# Antibody variants against a Saprospiraceae translation initiation factor

The target is a translation initiation factor from Saprospiraceae. Its modelled binding site combines a charged helix, adjoining loops and strands, and a short stretch near the N terminus.

Target sequence: MAKKLNNLSDLSMAYSTHSHEPEVQDMMKNSNYSNQVVRVQLDSKLRGGKAVTKVLGLNLMEKELESLAKEFKQKCGVGGSSKEGIIIIQGDHVEKIIALLIAKGFKNTKRTGG

Starting antibody Fv: VH: QVQLQESGPGLVKPSETLSLTCTVSGFSISWYNWHWVRQAPGKGLEWLGVIIANGTTNYNTPFTSRLTISVDTSKNQFSLKLSSVTAADTAVYYCARGHSNRPYHWGQGTLVTVSS VL: EIVLTQSPDFQSVTPKEKVTITCRASQSISKYLHWYQQKPDQSPKLLIKHAKELQSGIPSRFSGSGSGTDFTLTINSLEAEDAATYYCQQSFNFPPTFGQGTKLEIK

Folding the sequences together gives this model.
């Protein structure tokens, strides 16, 4: 919540839940995320018919993508991976993953494929 | 299998624009990170830039004024334009798919010579 | 930008011997160092990602180690087809950068 980065830090809400510097960073992060065109797709063609949920269109550094995939695996209670800007989660978790992405600021997130 | 093939003129005159196309087959170009990398004869690899099909681009700093990377999803292609070329731009140009900062699957490369 | 410095620039090597190539980063890059092989007149081929992860189809004589700033590519029992130029590449920060390359030739 504290701000050390930009001249606009004084435009943030004065009563953050914690006294941190990141409120300007949070605004910049949300803007970056909200501009990304993210699509969530159920893919049932792979691996003997076992379905996966794919998250497409993420423009994240490799470390950020890995962290997000870890969160999705944990919250869905299943296996998964990430590579080449794509997160793959075992099973049909499309609606849950859309909700998680929107909650994190990826506001242009929709189901695709099918 | 993803297959990438670079195409374009092999000879470009100084001060003109170098223009290349990468044709992608076996996969949709949408949602992936598409790179251009070059290698001058006898030299190392130089990363030029990346595009996501939604139009987001990141260019290496020396090229920001001269480089344009674009995508045509209807043709499953992405392209490179490098303006105001000199002999220093003579290189093998590779297109590649990968992570935003890591090329992974490379095309065959095409030599472009900048000469009068 | 992050500079990667490889050693050596060139090495003439005898088949069956162990070869070690190093890559040093100008700042910590954690595990985000990758190794490519480029044979003459071919495009680069990813051998190892994330310092240690051998790619599918790459012979087990190739291995990688290190983290932070110091990384090593090792070829145990060199084969003739391993004559190539090897590049390290970092994906930790923008822009991605390559080392200058290490050329291996067979004696």
């Amino acid at each position: 919540m504290a701000k050390k980065l930009n001249n606009l830090s004084d435009l943030s809400m004065a009563y953050s839940t914690h006294s941190h510097e990141p409120e300007v960073q949070d605004m910049m992060k949300n803007s970056n995320y909200s501009n990304q065109v993210v699509r969530v797709q159920l893919d049932s063609k792979l691996r003997g018919g076992k379905a996966v949920t794919k998250v497409l269109g993420l423009n994240l550094m490799e470390k950020e993508l890995e962290s997000l995939a870890k969160e999705f695996k944990q919250k869905c209670g299943v296996g998964g991976s990430s590579k080449e800007g794509i997160i793959i989660i075992q099973g049909d978790h499309v609606e849950k993953i859309i909700a998680l992405l929107i909650a994190k600021g990826f506001k242009n997130t929709k189901r695709t494929g099918g | 299998q993803v297959q990438l093939q670079e195409s374009g003129p092999g000879l470009v005159k100084p001060s003109e624009t170098l223009s290349l196309t990468c044709t992608v087959s076996g996969f949709s170009i949408s949602w992936y990170n598409w790179h251009w990398v070059r290698q001058a004869p006898g030299k190392g690899l130089e990363w030029l830039g990346v595009i996501i099909a939604n139009g987001t681009t990141n260019y290496n700093t020396p090229f920001t004024s001269r480089l344009t990377i674009s995508v045509d999803t209807s043709k499953n292609q992405f392209s490179l334009k490098l303006s105001s070329v000199t002999a220093a731009d003579t290189a093998v140009y590779y297109c590649a798919r990968g992570h935003s900062n890591r090329p992974y699957h490379w095309g065959q490369g095409t030599l472009v010579t900048v000469s009068s | 930008e992050i500079v990667l410095t490889q050693s050596p620039d060139f090495q003439s090597v005898t088949p069956k011997e162990k070869v070690t190539i190093t890559c040093r980063a100008s700042q910590s890059i954690s595990k985000y160092l990758h190794w490519y092989q480029q044979k003459p007149d071919q495009s680069p081929k990813l051998l190892i990602k994330h310092a240690k992860e051998l790619q599918s189809g790459i012979p087990s004589r190739f291995s990688g180690s290190g983290s932070g700033t110091d990384f090593t590519l090792t070829i145990n029992s060199l084969e003739a087809e391993d004559a190539a130029t090897y590049y390290c590449q970092q994906s930790f920060n923008f822009p991605p950068t390559f080392g200058q390359g290490t050329k291996l030739e067979i004696k």

Binder residues are marked VH or VL and numbered sequentially along each chain; unmarked residues belong to the target. All structures are predicted, and each effect on binding is a computed judgment of the modelled interface, not a measurement. Each variant is made from and compared with the reference, the best design so far.

1. What does VL Ser30Asp, in CDR-L1, do to the starting design? Predicted affinity is essentially unchanged, and the reference stays. The serine has no lasting contact with the target, whereas the aspartate forms a salt bridge with Lys63 on the helix. VH Tyr32 also trades its contact with Ile86 for one with Glu84. The new charges are complementary, but their attraction may only just repay the cost of shedding water.

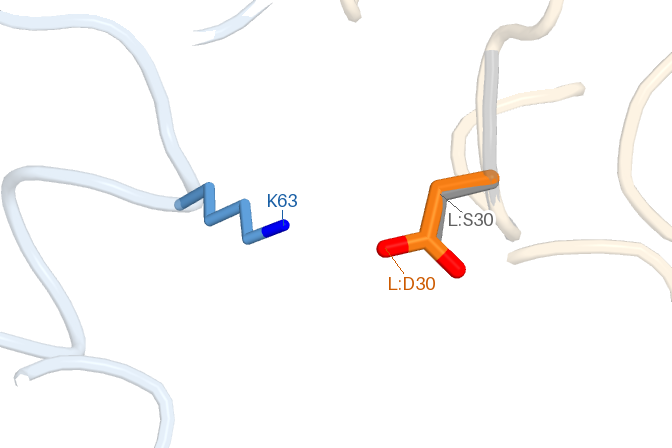
VL Ser30Asp beside target Lys63, with the old side chain in gray, the new one in orange and the target in blue. The close-ups each come from a single predicted structure, whose polar contacts are dashed; a bond that most other predictions lack is treated as absent in the text.

2. How does VH Trp31Glu, in CDR-H1, fare? It outperforms the reference in silico and takes its place. The tryptophan lies against Arg39, Leu56 and Gly57, while the glutamate makes a salt bridge with Lys54 on a strand. The antibody repositions, adding hydrogen bonds from the VH Ser30 backbone to Arg39 and from VH Asn54 to the Gly57 backbone, and VH Tyr32 meets Glu84. A smaller side chain probably lets these loops settle better, so the gain need not come from the charge.

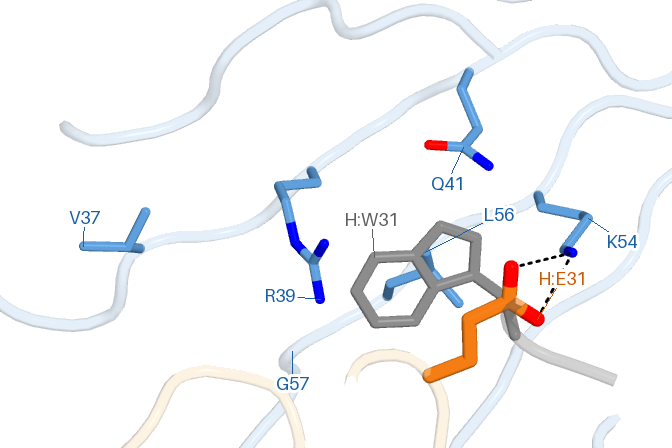
VH Trp31Glu with target Arg39, Gln41, Lys54, Leu56 and Gly57.

3. What follows from VH Gly98Asn in CDR-H3? Predicted affinity decreases sharply, and the edit is dropped. The glycine only grazes Glu84, and the asparagine variant cannot be placed reliably on the target. Glycine takes little room and allows unusual backbone angles, either of which this loop may need.

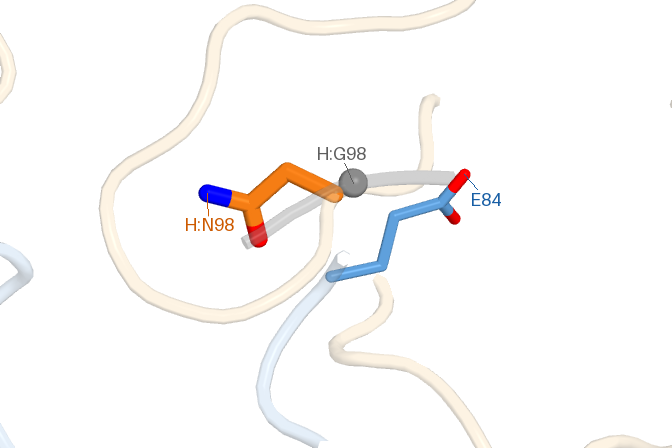
VH Gly98Asn with target Glu84.

4. How does VH Asn54Asp, in CDR-H2, compare with the reference? It is computed to be strongly unfavorable and is not kept. The asparagine rests on Gly57 and hydrogen bonds to its backbone; with aspartate, no dependable binding geometry emerges. The two side chains are nearly the same size, so the likely problem is a negative charge close to backbone carbonyl oxygens.

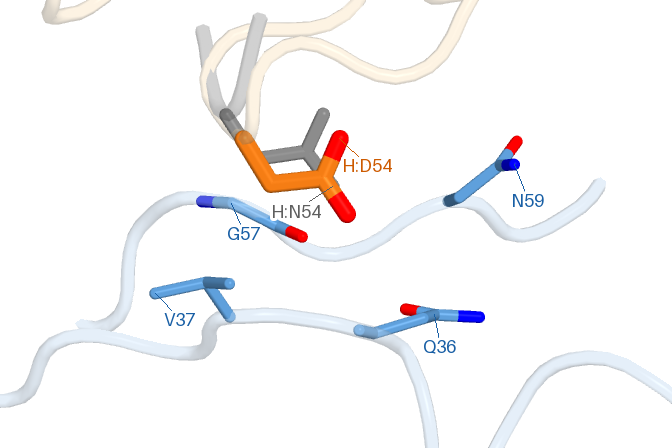
VH Asn54Asp with target Gln36, Val37, Gly57 and Asn59.

5. What is the effect of VL Tyr32Phe in CDR-L1? The variant underperforms badly in silico, so the reference stands. The tyrosine lies along Glu62, Lys63 and Glu66 of the helix and hydrogen bonds to Glu66. With phenylalanine, the arrangement of the complex becomes uncertain. Only the hydroxyl is removed, which suggests that this charged surface needs a polar tip on the ring.

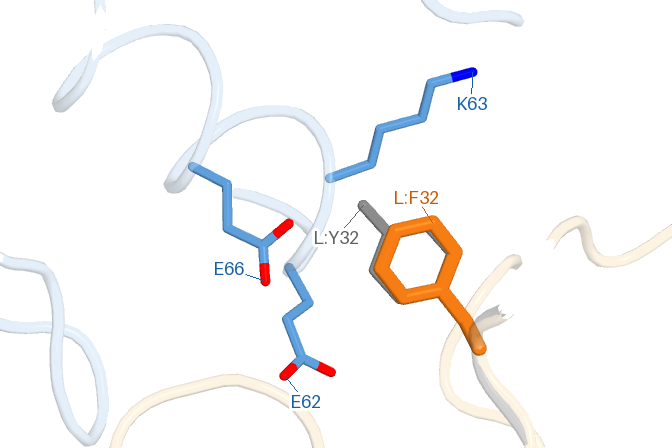
VL Tyr32Phe with target Glu62, Lys63 and Glu66.

6. What happens with VH His99Phe in CDR-H3? There is a large decrease in predicted affinity, and histidine stays. It nestles among Met61, Glu62, Leu65 and Glu84, whereas the phenylalanine variant has no trustworthy placement. Between two acidic residues, a compact ring that can donate hydrogen bonds plausibly fits better than a larger, nonpolar one.

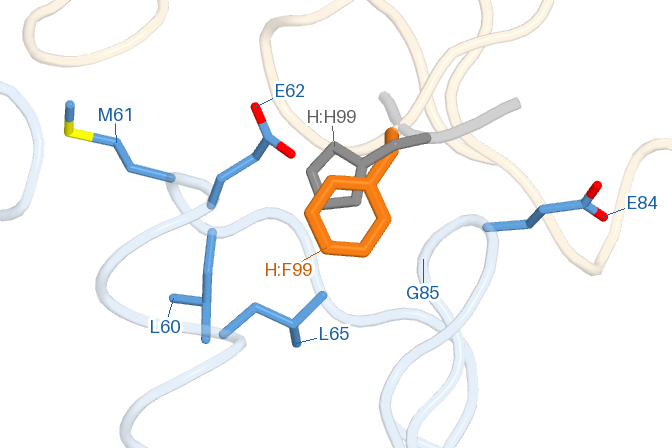
VH His99Phe with target Met61, Glu62, Leu65 and Glu84.

7. How do VH His99Arg and VH Ser100Ile in CDR-H3 fare together with VL Thr97Trp in CDR-L3? The combination is computed to be highly unfavorable, and none of it is retained. In the reference, VH His99 sits between the helix and Glu84, VH Ser100 hydrogen bonds to the Leu60 backbone, and VL Thr97 has no consistent partner. The variant's contacts are too uncertain to read. All three side chains grow, so crowding is possible, but no single edit can be blamed.

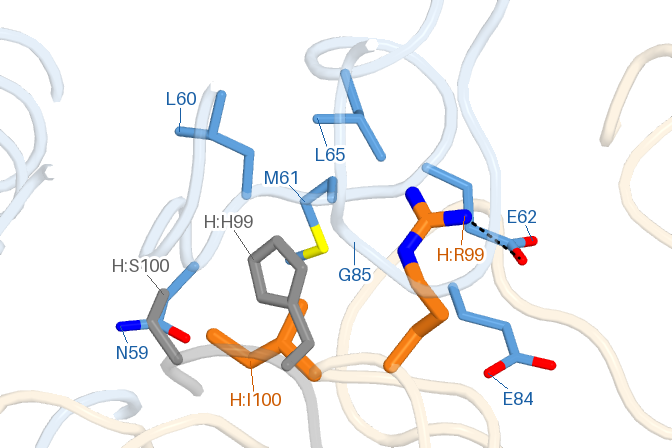
VH His99Arg and VH Ser100Ile with target Leu60, Met61, Glu62 and Glu84.

8. What does VH Tyr104Lys, in CDR-H3, do? Predicted affinity increases, and this variant becomes the reference. Tyrosine and lysine both merely brush Glu84, but the antibody shifts. VH His99 takes over from VH Ser100 in hydrogen bonding to the Leu60 backbone, while VH Tyr32 stops resting on Glu84 and VL Tyr32 on Glu66. These contacts do not clearly explain the gain; longer-range attraction between lysine and the acidic surface may contribute.

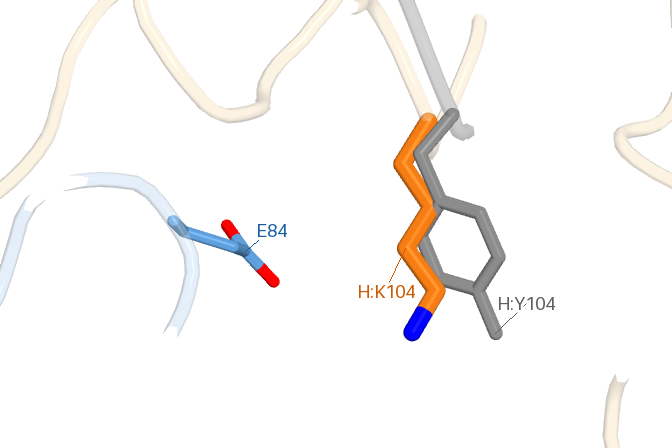
VH Tyr104Lys with target Glu84.

9. What comes of combining VH Asn58Gln in CDR-H2, VH Pro103Leu in CDR-H3 and VL Asn93Ser in CDR-L3? The variant underperforms by a wide margin in silico and is set aside. Beforehand, VH Asn58 hydrogen bonds to Asn59, VH Pro103 makes no persistent contact, and VL Asn93 skims Met61. Afterwards, the complex has no well-defined arrangement. A longer amide could misplace the hydrogen bond, or losing proline could loosen CDR-H3, but these effects cannot be separated.

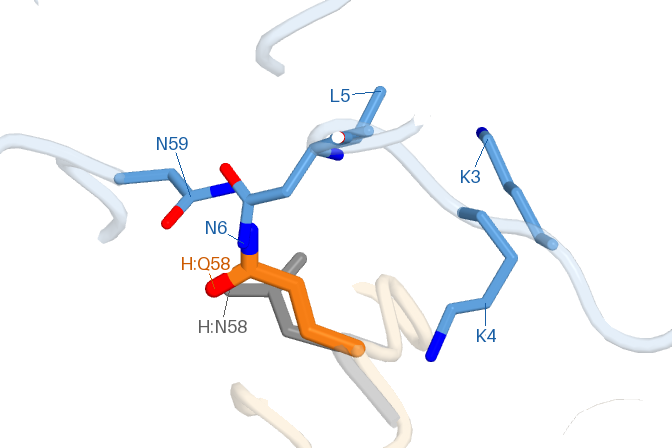
VH Asn58Gln with target Lys3, Lys4, Leu5, Asn6 and Asn59.

10. What comes of VH Ala53Ser and VH Asn54Gly in CDR-H2, together with VL Ser30Asp? The set is computed to be favorable, and all three edits enter the reference. Previously, the VH Ala53 backbone hydrogen bonds to Arg39, and VH Asn54 touches Val37 and bonds to the Gly57 backbone. The serine and glycine make only glancing contacts, and the VH Ser30 bond to Arg39 also goes. In exchange, VL Asp30 pairs with Lys63, and both VH Asn58 and VL Phe94 reach Leu8. Since VL Ser30Asp alone is neutral in variant 1, a more pliable CDR-H2 may be helping, though no edit is isolated here. The lost Gly57 bond appears dispensable, consistent with charge being the trouble in variant 4.

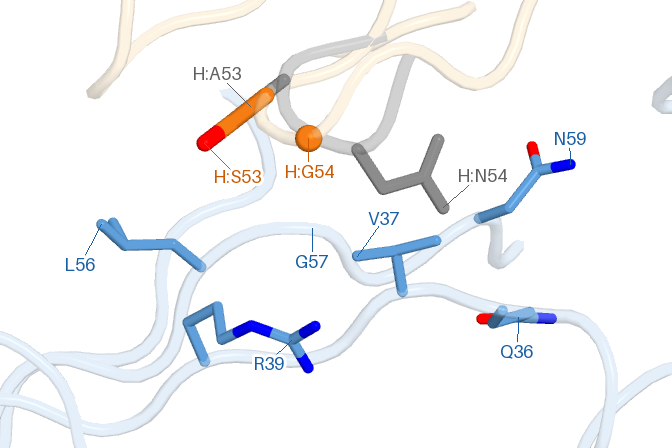
VH Ala53Ser and VH Asn54Gly with target Val37, Arg39, Leu56 and Gly57.

11. How does VL Asn93Trp, in CDR-L3, compare? Predicted affinity decreases steeply, leaving the reference in place. The asparagine scarcely reaches Met61, while the tryptophan leans on Lys4. The antibody moves, and VH Ser53 gains a hydrogen bond to the Gly57 backbone, but VH Asn58 and VL Phe94 both lose Leu8. The bulky ring seems to make its own contact at the expense of more useful ones.

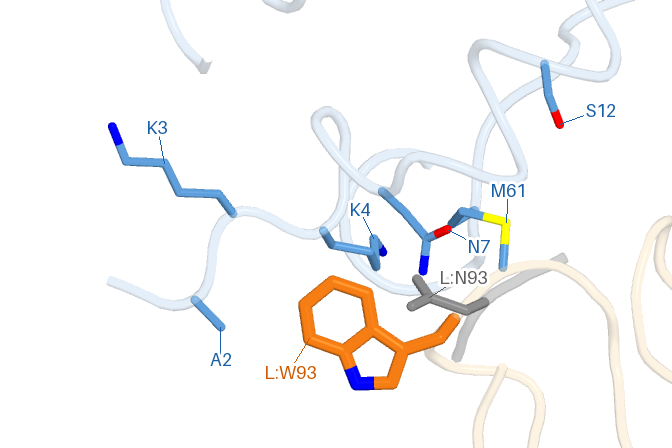
VL Asn93Trp with target Lys4, Asn7, Ser12 and Met61.

12. What is the effect of VH Glu31Val in CDR-H1? The two designs are about level in silico, so glutamate is retained. In the reference it hydrogen bonds to Gln41, pairs with Lys54 and lies against Leu56. Valine keeps only the Leu56 contact, and VH Asn58 slips off Leu8. The polar contacts therefore seem to add little net benefit, and the gain in variant 2 may owe more to removing tryptophan.

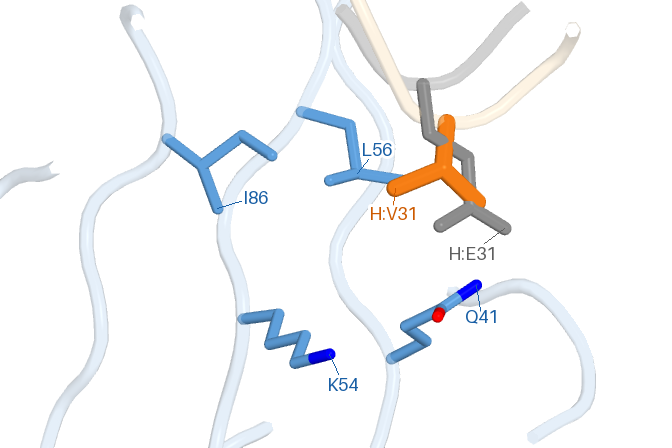
VH Glu31Val with target Gln41, Lys54, Leu56 and Ile86.

13. What happens with VH Asn33His in CDR-H1? The edit is computed to be unfavorable and is not carried forward. The asparagine hydrogen bonds to the Glu84 backbone, whereas the histidine sits against Gly85. New hydrogen bonds from VH Ser53 to the Gly57 backbone and from VH His105 to Glu84 apparently do not compensate. The short amide probably matches this target loop better than a ring does.

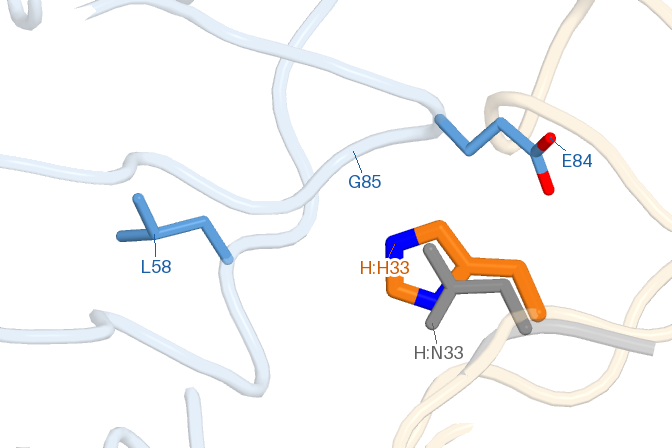
VH Asn33His with target Leu58, Glu84 and Gly85.

14. How does VH Tyr59Trp, in CDR-H2, fare? It underperforms in silico, and tyrosine stays. The tyrosine has only a marginal contact with Asn7, and the tryptophan finds no stable partner. Meanwhile VH Asn58 loses Leu8 and VL Phe94 loses Ser9. The cost looks indirect, with the larger ring perhaps disturbing neighbors that hold the target's N-terminal stretch.

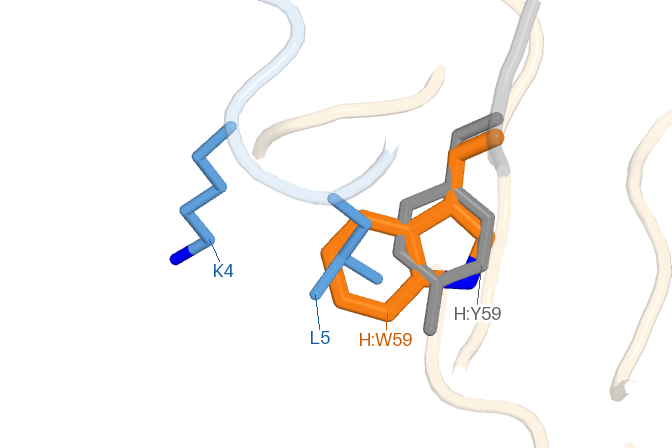
VH Tyr59Trp with target Lys4 and Leu5.

15. What does VL Tyr32Val, in CDR-L1, do? Predicted affinity decreases greatly, and the reference is unchanged. The tyrosine covers Glu62 and Lys63 and hydrogen bonds to Glu66; valine keeps none of this. The antibody reorients, gaining hydrogen bonds from VH Ser53 to Gly57 and from VH Ser100 to Asn59, but VH Asn58 loses Leu8 and Asn59, and VH Asn101 loses Met61. Together with variant 5, this suggests that the position needs a hydroxyl held far enough out to reach Glu66.

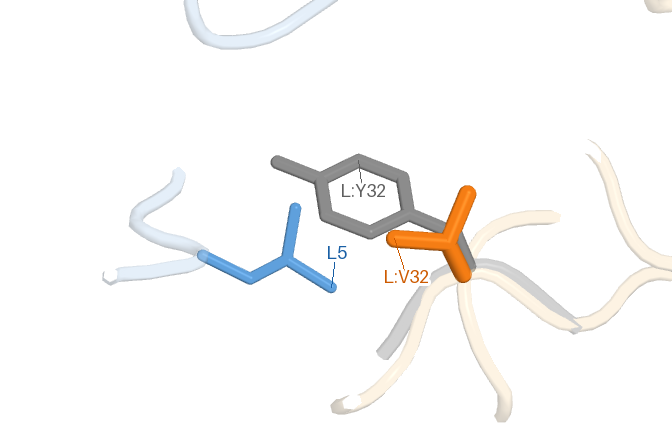
VL Tyr32Val with target Leu5.

The best design overall is variant 10, which carries VH Trp31Glu, VH Ala53Ser, VH Asn54Gly, VH Tyr104Lys and VL Ser30Asp. It far outperforms the starting design in silico, and its interface is predicted with confidence.

Final sequence: VH: QVQLQESGPGLVKPSETLSLTCTVSGFSISEYNWHWVRQAPGKGLEWLGVIISGGTTNYNTPFTSRLTISVDTSKNQFSLKLSSVTAADTAVYYCARGHSNRPKHWGQGTLVTVSS VL: EIVLTQSPDFQSVTPKEKVTITCRASQSIDKYLHWYQQKPDQSPKLLIKHAKELQSGIPSRFSGSGSGTDFTLTINSLEAEDAATYYCQQSFNFPPTFGQGTKLEIK

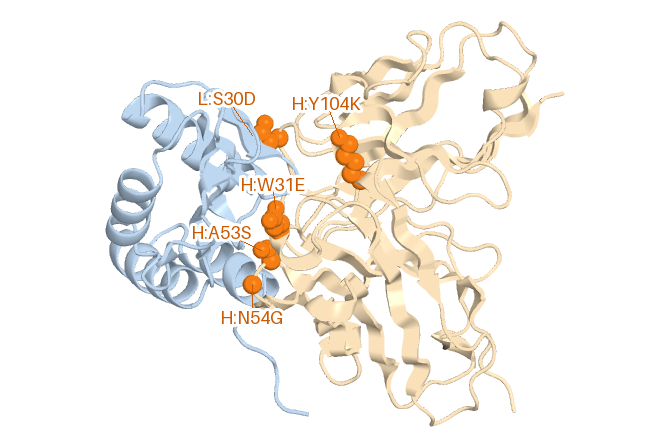
The whole final complex, with the target in pale blue, the binder in pale orange and side chains that differ from the start as orange spheres.

Against the target's helix, the predictions favor polar, complementary partners, notably tyrosine at VL 32 and histidine at VH 99. In the final model, Glu62 pairs with VH Arg102 and hydrogen bonds to VL His34, VL His50 and VL Ser91, while VL Lys31 pairs with Glu66 and VH Arg97 with nearby Glu84, although no variant tests these binder positions.

Around that core, the predictions favor asparagine at VH 33, glycine at VH 98, lysine at VH 104, and a modest side chain such as glutamate or valine at VH 31. Serine at VH 53, glycine at VH 54 and aspartate at VL 30 are favored as a set, alongside contacts from VH Asn58 and VL Phe94 to Leu8. The predictions argue against aspartate at VH 54, nonpolar replacements at VL 32 or VH 99, and tryptophan at VH 31, VH 59 or VL 93.